A shallow run of mixed chemistry is awkward to recognize: a binder must accommodate acidic and basic side chains, nonpolar groups and bare backbone side by side. The site on the RRM domain of human probable RNA-binding protein 19 presented all of these to a nanobody, spread across helix, strand and loop.

Target sequence: HTVKLRGAPFNVTEKNVMEFLAPLKPVAIRIVRNAHGNKTGYIFVDFSNEEEVKQALKCNREYMGGRYIEVFREKN

Starting nanobody: QLQLVESGGGLVQAGGSLRLSCTASGSTGNMGWFRQGPGKEREFVAYISRGGDGTYYADSVKGRFTISRDNAKNTLYLQMNSLKSEDTAVYYCAAKSLREVAGAVWGKGTRVTVSS

Structure prediction before any mutation:
């Protein structure tokens, strides 16, 4: 049960992601880095159930700080 | 359920100042101001963290607008200085609910008109 966030700031923290998705409580937050160790602006967020995924999708096109964030359902 | 009410909009001459307020019916997470000008898409203006220590501004308003909040009053502010005709828009308050729903809650907006 995973969503993908696109557009996150380079200085993104797990706290920023938790605040963006409030009041949801992710099981895991995976901030994507490239081969040079730099954050890419992509984040995968794992939830325990599908209802939380549906709620997370409601955050699509909202802002994390000054950055416009897109939220997608992640498929296997 | 969380409600947001904006106030402080009006007509002001270019170069002038206005202070917008947004009162929330309860405690909020992060909050922000957005605006929609005539014939334009809604755009980001400014954003502030719940603790008040994280502030962010659109490039078009940096140095002229200041976002602040008073959590004891559940109120968000936008001080707008050196106003330009390009700032003419309906200004919207947005906030994260801490308990109720994912996604932002939005106010109905307050109109700001900047005349030459």
């Amino acid at each position: 049960h995973t969503v993908k966030l696109r557009g996150a700031p380079f200085n993104v923290t797990e706290k920023n992601v938790m605040e963006f998705l409030a009041p949801l409580k992710p099981v895991a937050i995976r901030i994507v880095r490239n081969a040079h160790g730099n954050k890419t602006g992509y984040i995968f967020v794992d939830f325990s159930n599908e209802e939380e995924v549906k709620q997370a999708l409601k955050c699509n096109r909202e802002y994390m700080g000054g950055r416009y964030i897109e939220v997608f359902r992640e498929k296997n | 359920q969380l409600q947001l009410v904006e106030s402080g909009g009006g007509l002001v001459q270019a170069g002038g100042s206005l202070r917008l307020s947004c009162t929330a019916s309860g405690s909020t997470g992060n909050m922000g101001w957005f605006r929609q000008g005539p014939g334009k898409e809604r755009e980001f203006v400014a954003y502030i963290s719940r603790g008040g220590d994280g502030t962010y501004y659109a490039d078009s308003v940096k140095g002229r607008f200041t976002i602040s909040r008073d959590n004891a009053k559940n109120t968000l502010y936008l001080q707008m200085n050196s106003l330009k005709s390009e700032d003419t828009a309906v200004y919207y308050c947005a906030a994260k609910s801490l308990r109720e729903v994912a996604g932002a809650v939005w106010g109905k907006g307050t109109r700001v008109t900047v005349s030459s």

All structures were computed, and each change in binding reflects how a structure prediction model rated the variant's interface, not a measurement. Numbering runs sequentially along each chain rather than by an antibody scheme. Residues belong to the nanobody unless assigned to the target, and the parent sequence means the best design at that point.

## Variant 1: A102Y

A102, which rested against target L24 and Q55, became tyrosine. The variant scored below the parent sequence. It could not be placed reliably on the target, perhaps because a space suited to a methyl group could not admit a ring.

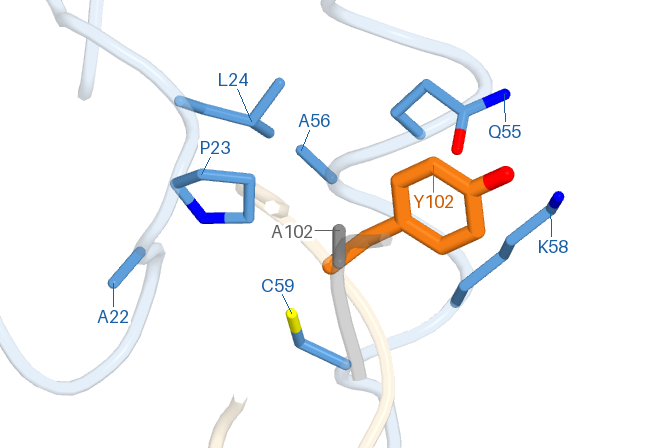
A102Y laid onto the earlier pose, with the old side chain gray, the new one orange and target A22, P23, L24, Q55, A56, K58 and C59 blue. Dashes in these pictures mark polar contacts in a single prediction; a bond that most other predictions lack is treated as absent in the text.

## Variant 2: N30P

Proline replaced N30, a hydrogen-bond partner of target E19. Predicted binding was essentially unchanged, and the substitution was not kept. P30 lay against target E19, while D53, Y56 and V101 gained contacts with target K15, N11 and P23, respectively. The loss of packing at A102 may have offset these gains.

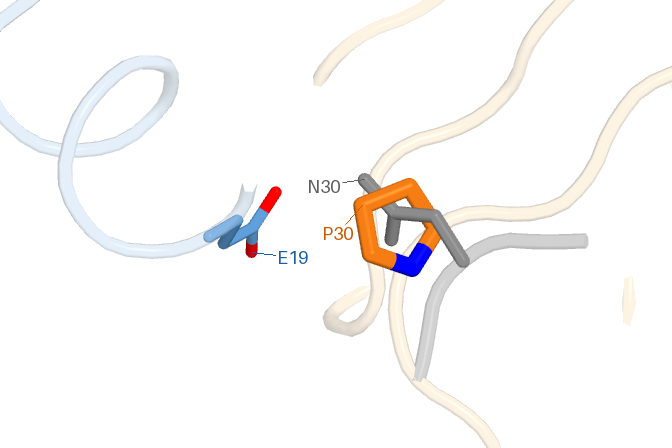
N30P beside target E19.

## Variant 3: S97G

S97, which only grazed target A22 and P23, was reduced to glycine. This was predicted to diminish binding. No dependable pose emerged, and such faint contacts offered little explanation.

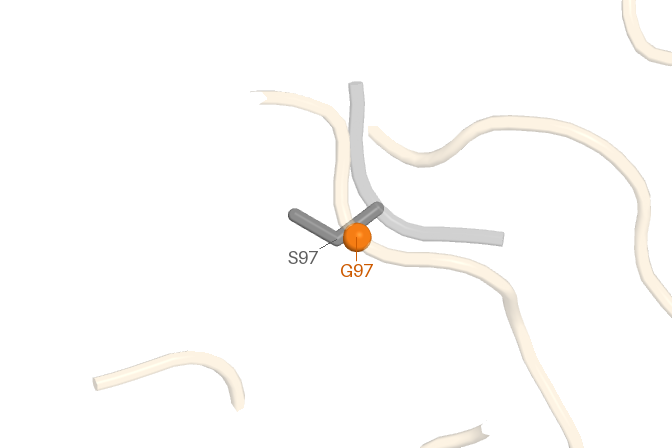
S97G, with no target residue near enough to draw.

## Variant 4: Y47D/S97E/E100D

Acidic substitutions were made at Y47, which lay against target G65, and at S97 and E100, which both brushed target P23. The combination scored below the parent sequence. Its placement was uncertain, and no single substitution could be blamed.

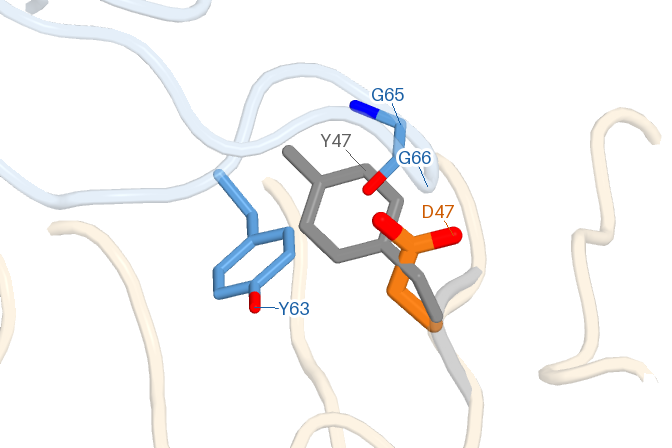
Y47D overlaid on the earlier pose, with target Y63, G65 and G66.

## Variant 5: Y56L

Leucine took the place of Y56, which leaned on target G65. Predicted binding diminished, and no convincing complex formed. A flat ring may cover the exposed backbone of glycine better than a branched side chain does.

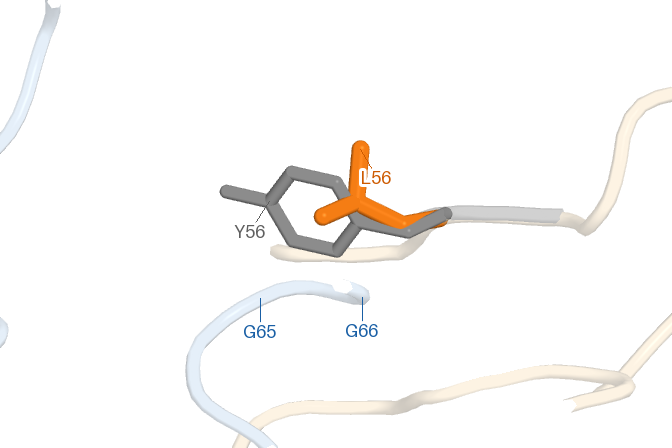
Y56L near target G65 and G66.

## Variant 6: S97G/E100G/A104N

Glycines replaced S97 and E100, both skimming target P23, and asparagine replaced A104, whose backbone hydrogen-bonded to target E62. The variant was predicted to boost binding and became the parent sequence.

N104 kept the backbone bond and added packing against target E62, while the A102 backbone gained a hydrogen bond to target Q55. The loop may have settled more closely. Credit could not be divided, but since S97G alone had been unfavorable, its partners apparently outweighed or altered its effect.

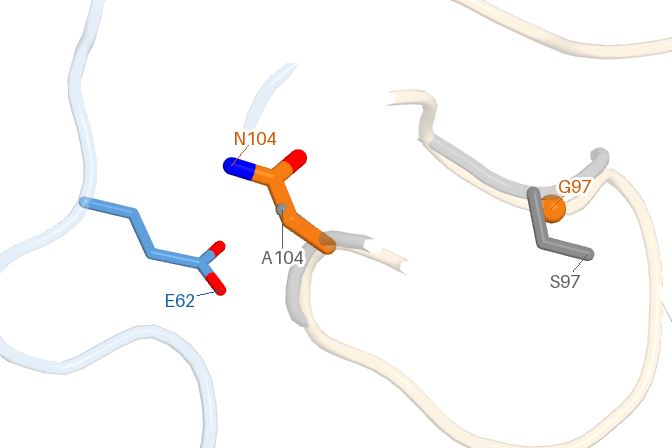
A104N and S97G, with target E62.

## Variant 7: N104R

N104, touching target E62 and bonded to it through the backbone, became arginine. The result scored below the parent sequence. R104 preserved both contacts and added a salt bridge to that glutamate, but N30 lost its hold on target E19. An attractive local charge pair may have come at the expense of fit elsewhere.

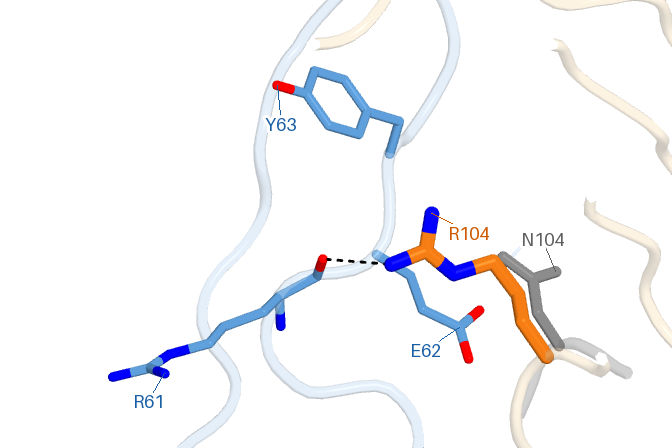
N104R with target R61, E62 and Y63.

## Variant 8: N104I

The same asparagine beside target E62 was exchanged for isoleucine. This substitution was predicted to diminish binding. It gave no reliable pose; a branched hydrocarbon was plausibly a poor neighbor for the carboxylate.

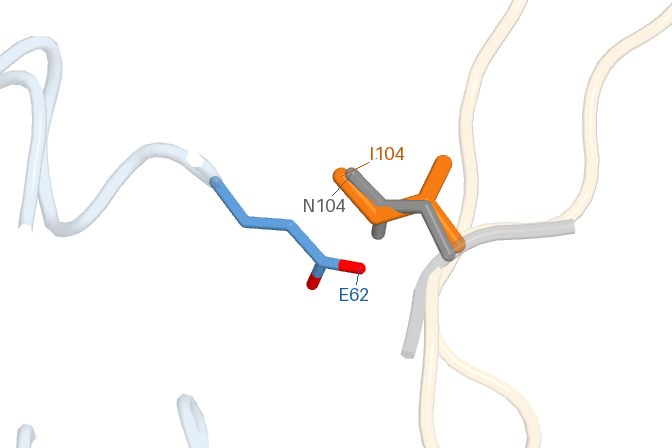
N104I beside target E62.

## Variant 9: N30P

Proline again replaced N30, which now both packed against and hydrogen-bonded to target E19. The variant scored above the parent sequence and was carried forward. P30 retained only the packing, so contacts did not explain the gain. Proline may have stiffened the loop in a way that helped only once the substitutions of variant 6 were present.

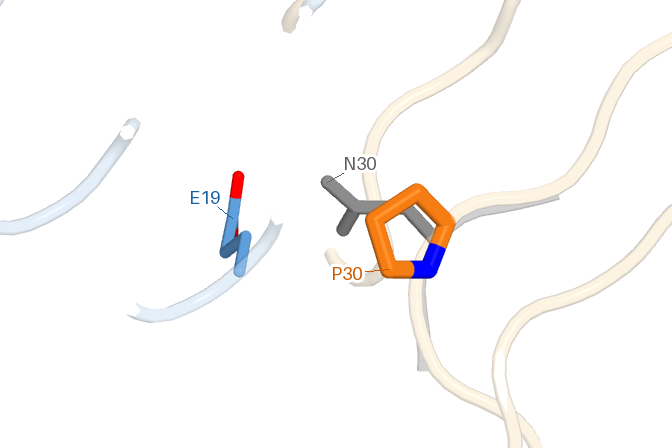
N30P and target E19.

## Variant 10: P30R

Arginine replaced P30, which sat against target E19. Predicted binding diminished sharply, and the complex could not be modelled with confidence. A nearby opposite charge was evidently insufficient, suggesting that compactness or backbone shape mattered more here.

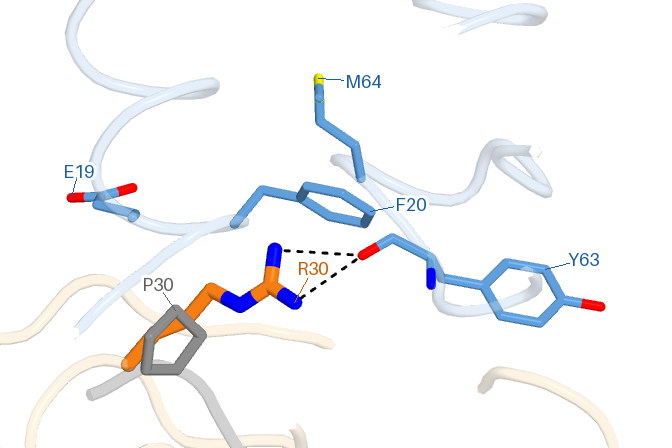
P30R among target E19, F20, Y63 and M64.

## Variant 11: K96R/G103S/N104S

K96 bonded to the backbone of target F20 and formed a salt bridge with target E62, a residue that G103 grazed and N104 engaged. Changing the lysine to arginine and the other two to serine scored far below the parent sequence. No trustworthy pose remained. The arrangement around target E62 was probably disturbed, though the responsible substitution was not isolated.

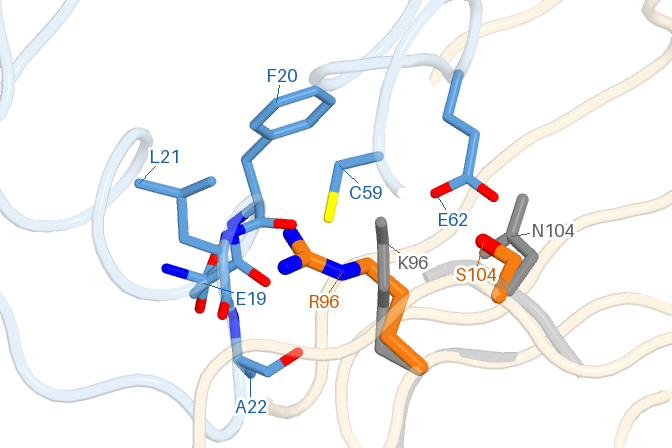
K96R and N104S laid onto the earlier pose, with target E19, F20, L21, A22, C59 and E62.

## Variant 12: G51D/V101P

G51, which had no consistent target contact, became aspartate, and V101, which rested on target K58, became proline. Together they were predicted to boost binding, and both were kept. D51 just reached target K15, while P101 lightly met target P23, Q55 and K58. Charge attraction, a more rigid loop or both could have contributed.

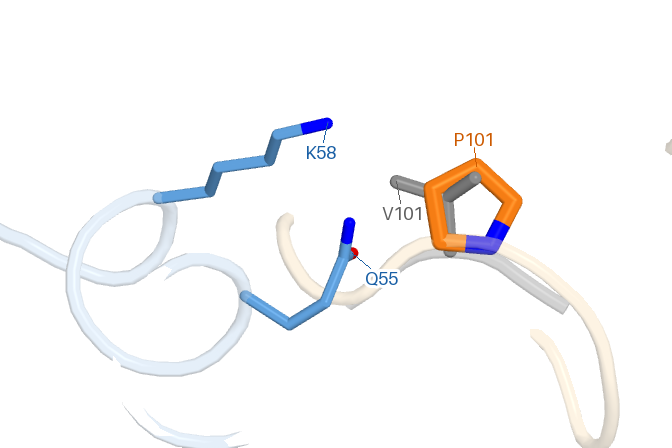
V101P with target Q55 and K58.

## Variant 13: G29S

Serine replaced G29, which made no lasting contact with the target. The variant scored far below the parent sequence and lacked a credible pose. Contacts did not account for this; the turn before P30 may have required backbone angles that favor glycine.

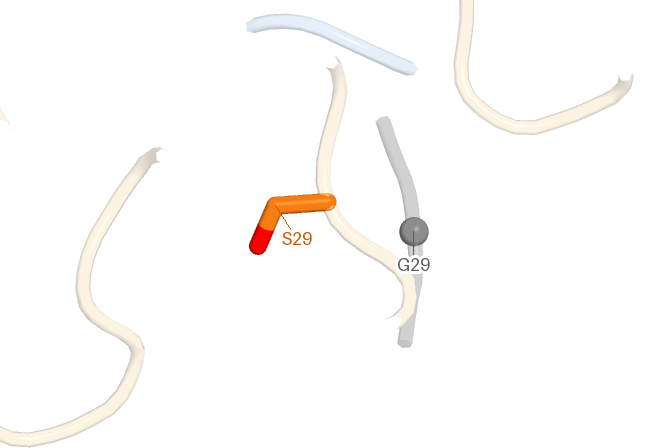
G29S, with no target residue within drawing range.

## Variant 14: R50H

R50, in marginal contact with target E19, became histidine. The substitution was predicted to diminish binding. H50 made the same glancing contact, but histidine is mostly neutral, so a longer-range attraction to the glutamate may have been lost.

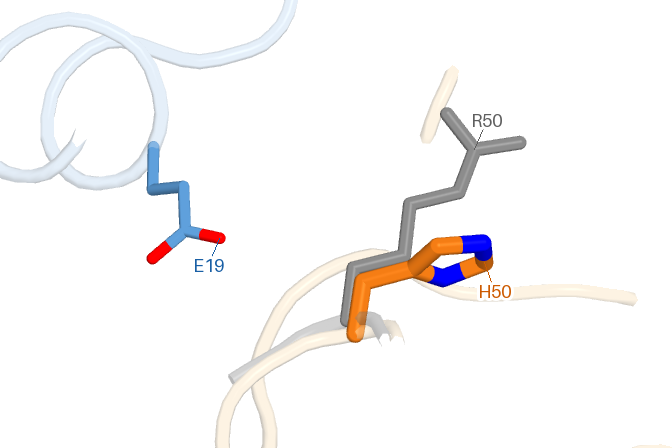
R50H near target E19.

## Variant 15: Y47N

Y47, lying against target G65, was shortened to asparagine. This variant scored above the parent sequence and replaced it. N47 still touched target G65 and now hydrogen-bonded to its backbone, although K96 stopped packing against target F20. Glycine leaves its peptide groups accessible, which probably suited a small amide.

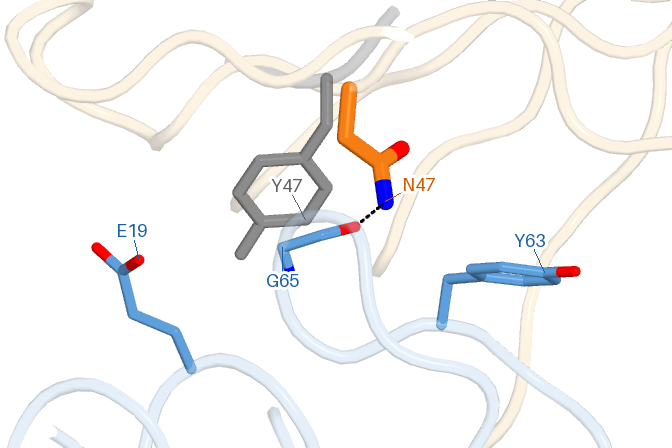
Y47N with target E19, Y63 and G65.

## Variant 16: L98M/A102D

Methionine replaced L98, which skimmed target P23, and aspartate replaced A102, which nestled against target L24 and Q55 and bonded to the latter through its backbone. The pair was predicted to diminish binding greatly, leaving no secure placement. Crowding a charge into the alanine's niche was a likely cause, consistent with A102Y, but L98M could not be excluded.

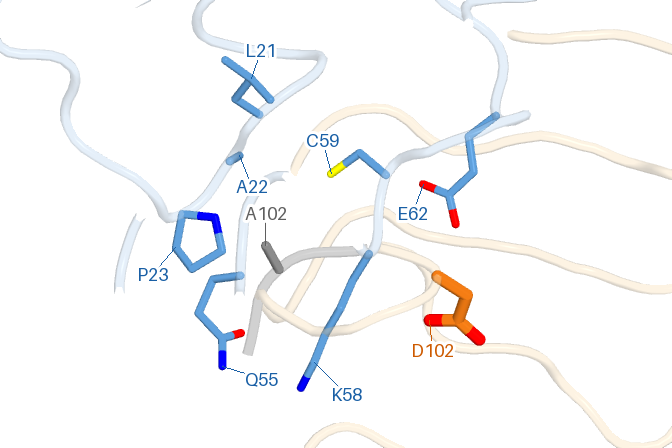
A102D overlaid on the earlier pose, with target L21, A22, P23, Q55, K58, C59 and E62.

## Variant 17: Y56D

Y56, now covering target G65 and G66, became aspartate. The variant scored far below the parent sequence. D56 touched target G65 and hydrogen-bonded to the backbone of target G66, and F44 and K96 gained packing. However, N47 let go of target G65, and D51 lost the salt bridge it had by then formed with target K15. Together with Y56L, this suggested that the ring supported this part of the interface.

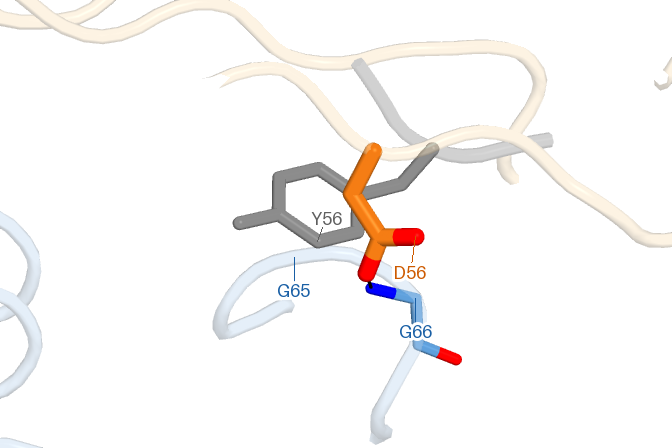
Y56D beside target G65 and G66.

## The resulting design

Variant 15 was the best overall. Carrying N30P/Y47N/G51D/S97G/E100G/V101P/A104N, it scored far above the starting nanobody, and its interface was predicted with confidence.

Final sequence: QLQLVESGGGLVQAGGSLRLSCTASGSTGPMGWFRQGPGKEREFVANISRDGDGTYYADSVKGRFTISRDNAKNTLYLQMNSLKSEDTAVYYCAAKGLRGPAGNVWGKGTRVTVSS

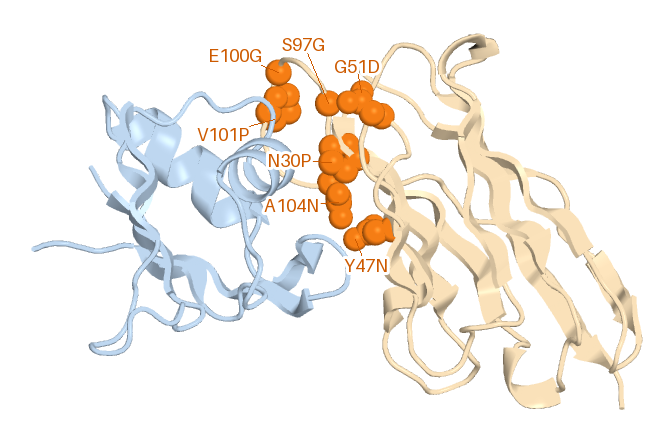
The final complex, with the target pale blue, the nanobody pale orange and side chains that differ from the start as orange spheres.

The predictions favored aromatic residues around the target's Y63, G65 and G66: F34 and F44 against the tyrosine and Y56 over the glycines, with a small amide at 47 bonding to the backbone. They placed K96 between target E62 and the backbone of target F20, and D51 and D53 opposite target K15. A small alanine at 102 fitted against target L24 and Q55, asparagine at 104 suited target E62, and proline at 30 met target E19. Away from the close contacts, they favored keeping G29 and R50, while G97, G100 and P101 were supported only in combinations.

The predictions argued against bulk, and possibly charge, at 102, against losing the ring at 56, and against isoleucine at 104. They also disfavored arginine at 30 or 104, even with a target glutamate nearby: an added salt bridge or hydrogen bond did not pay when established contacts were lost elsewhere.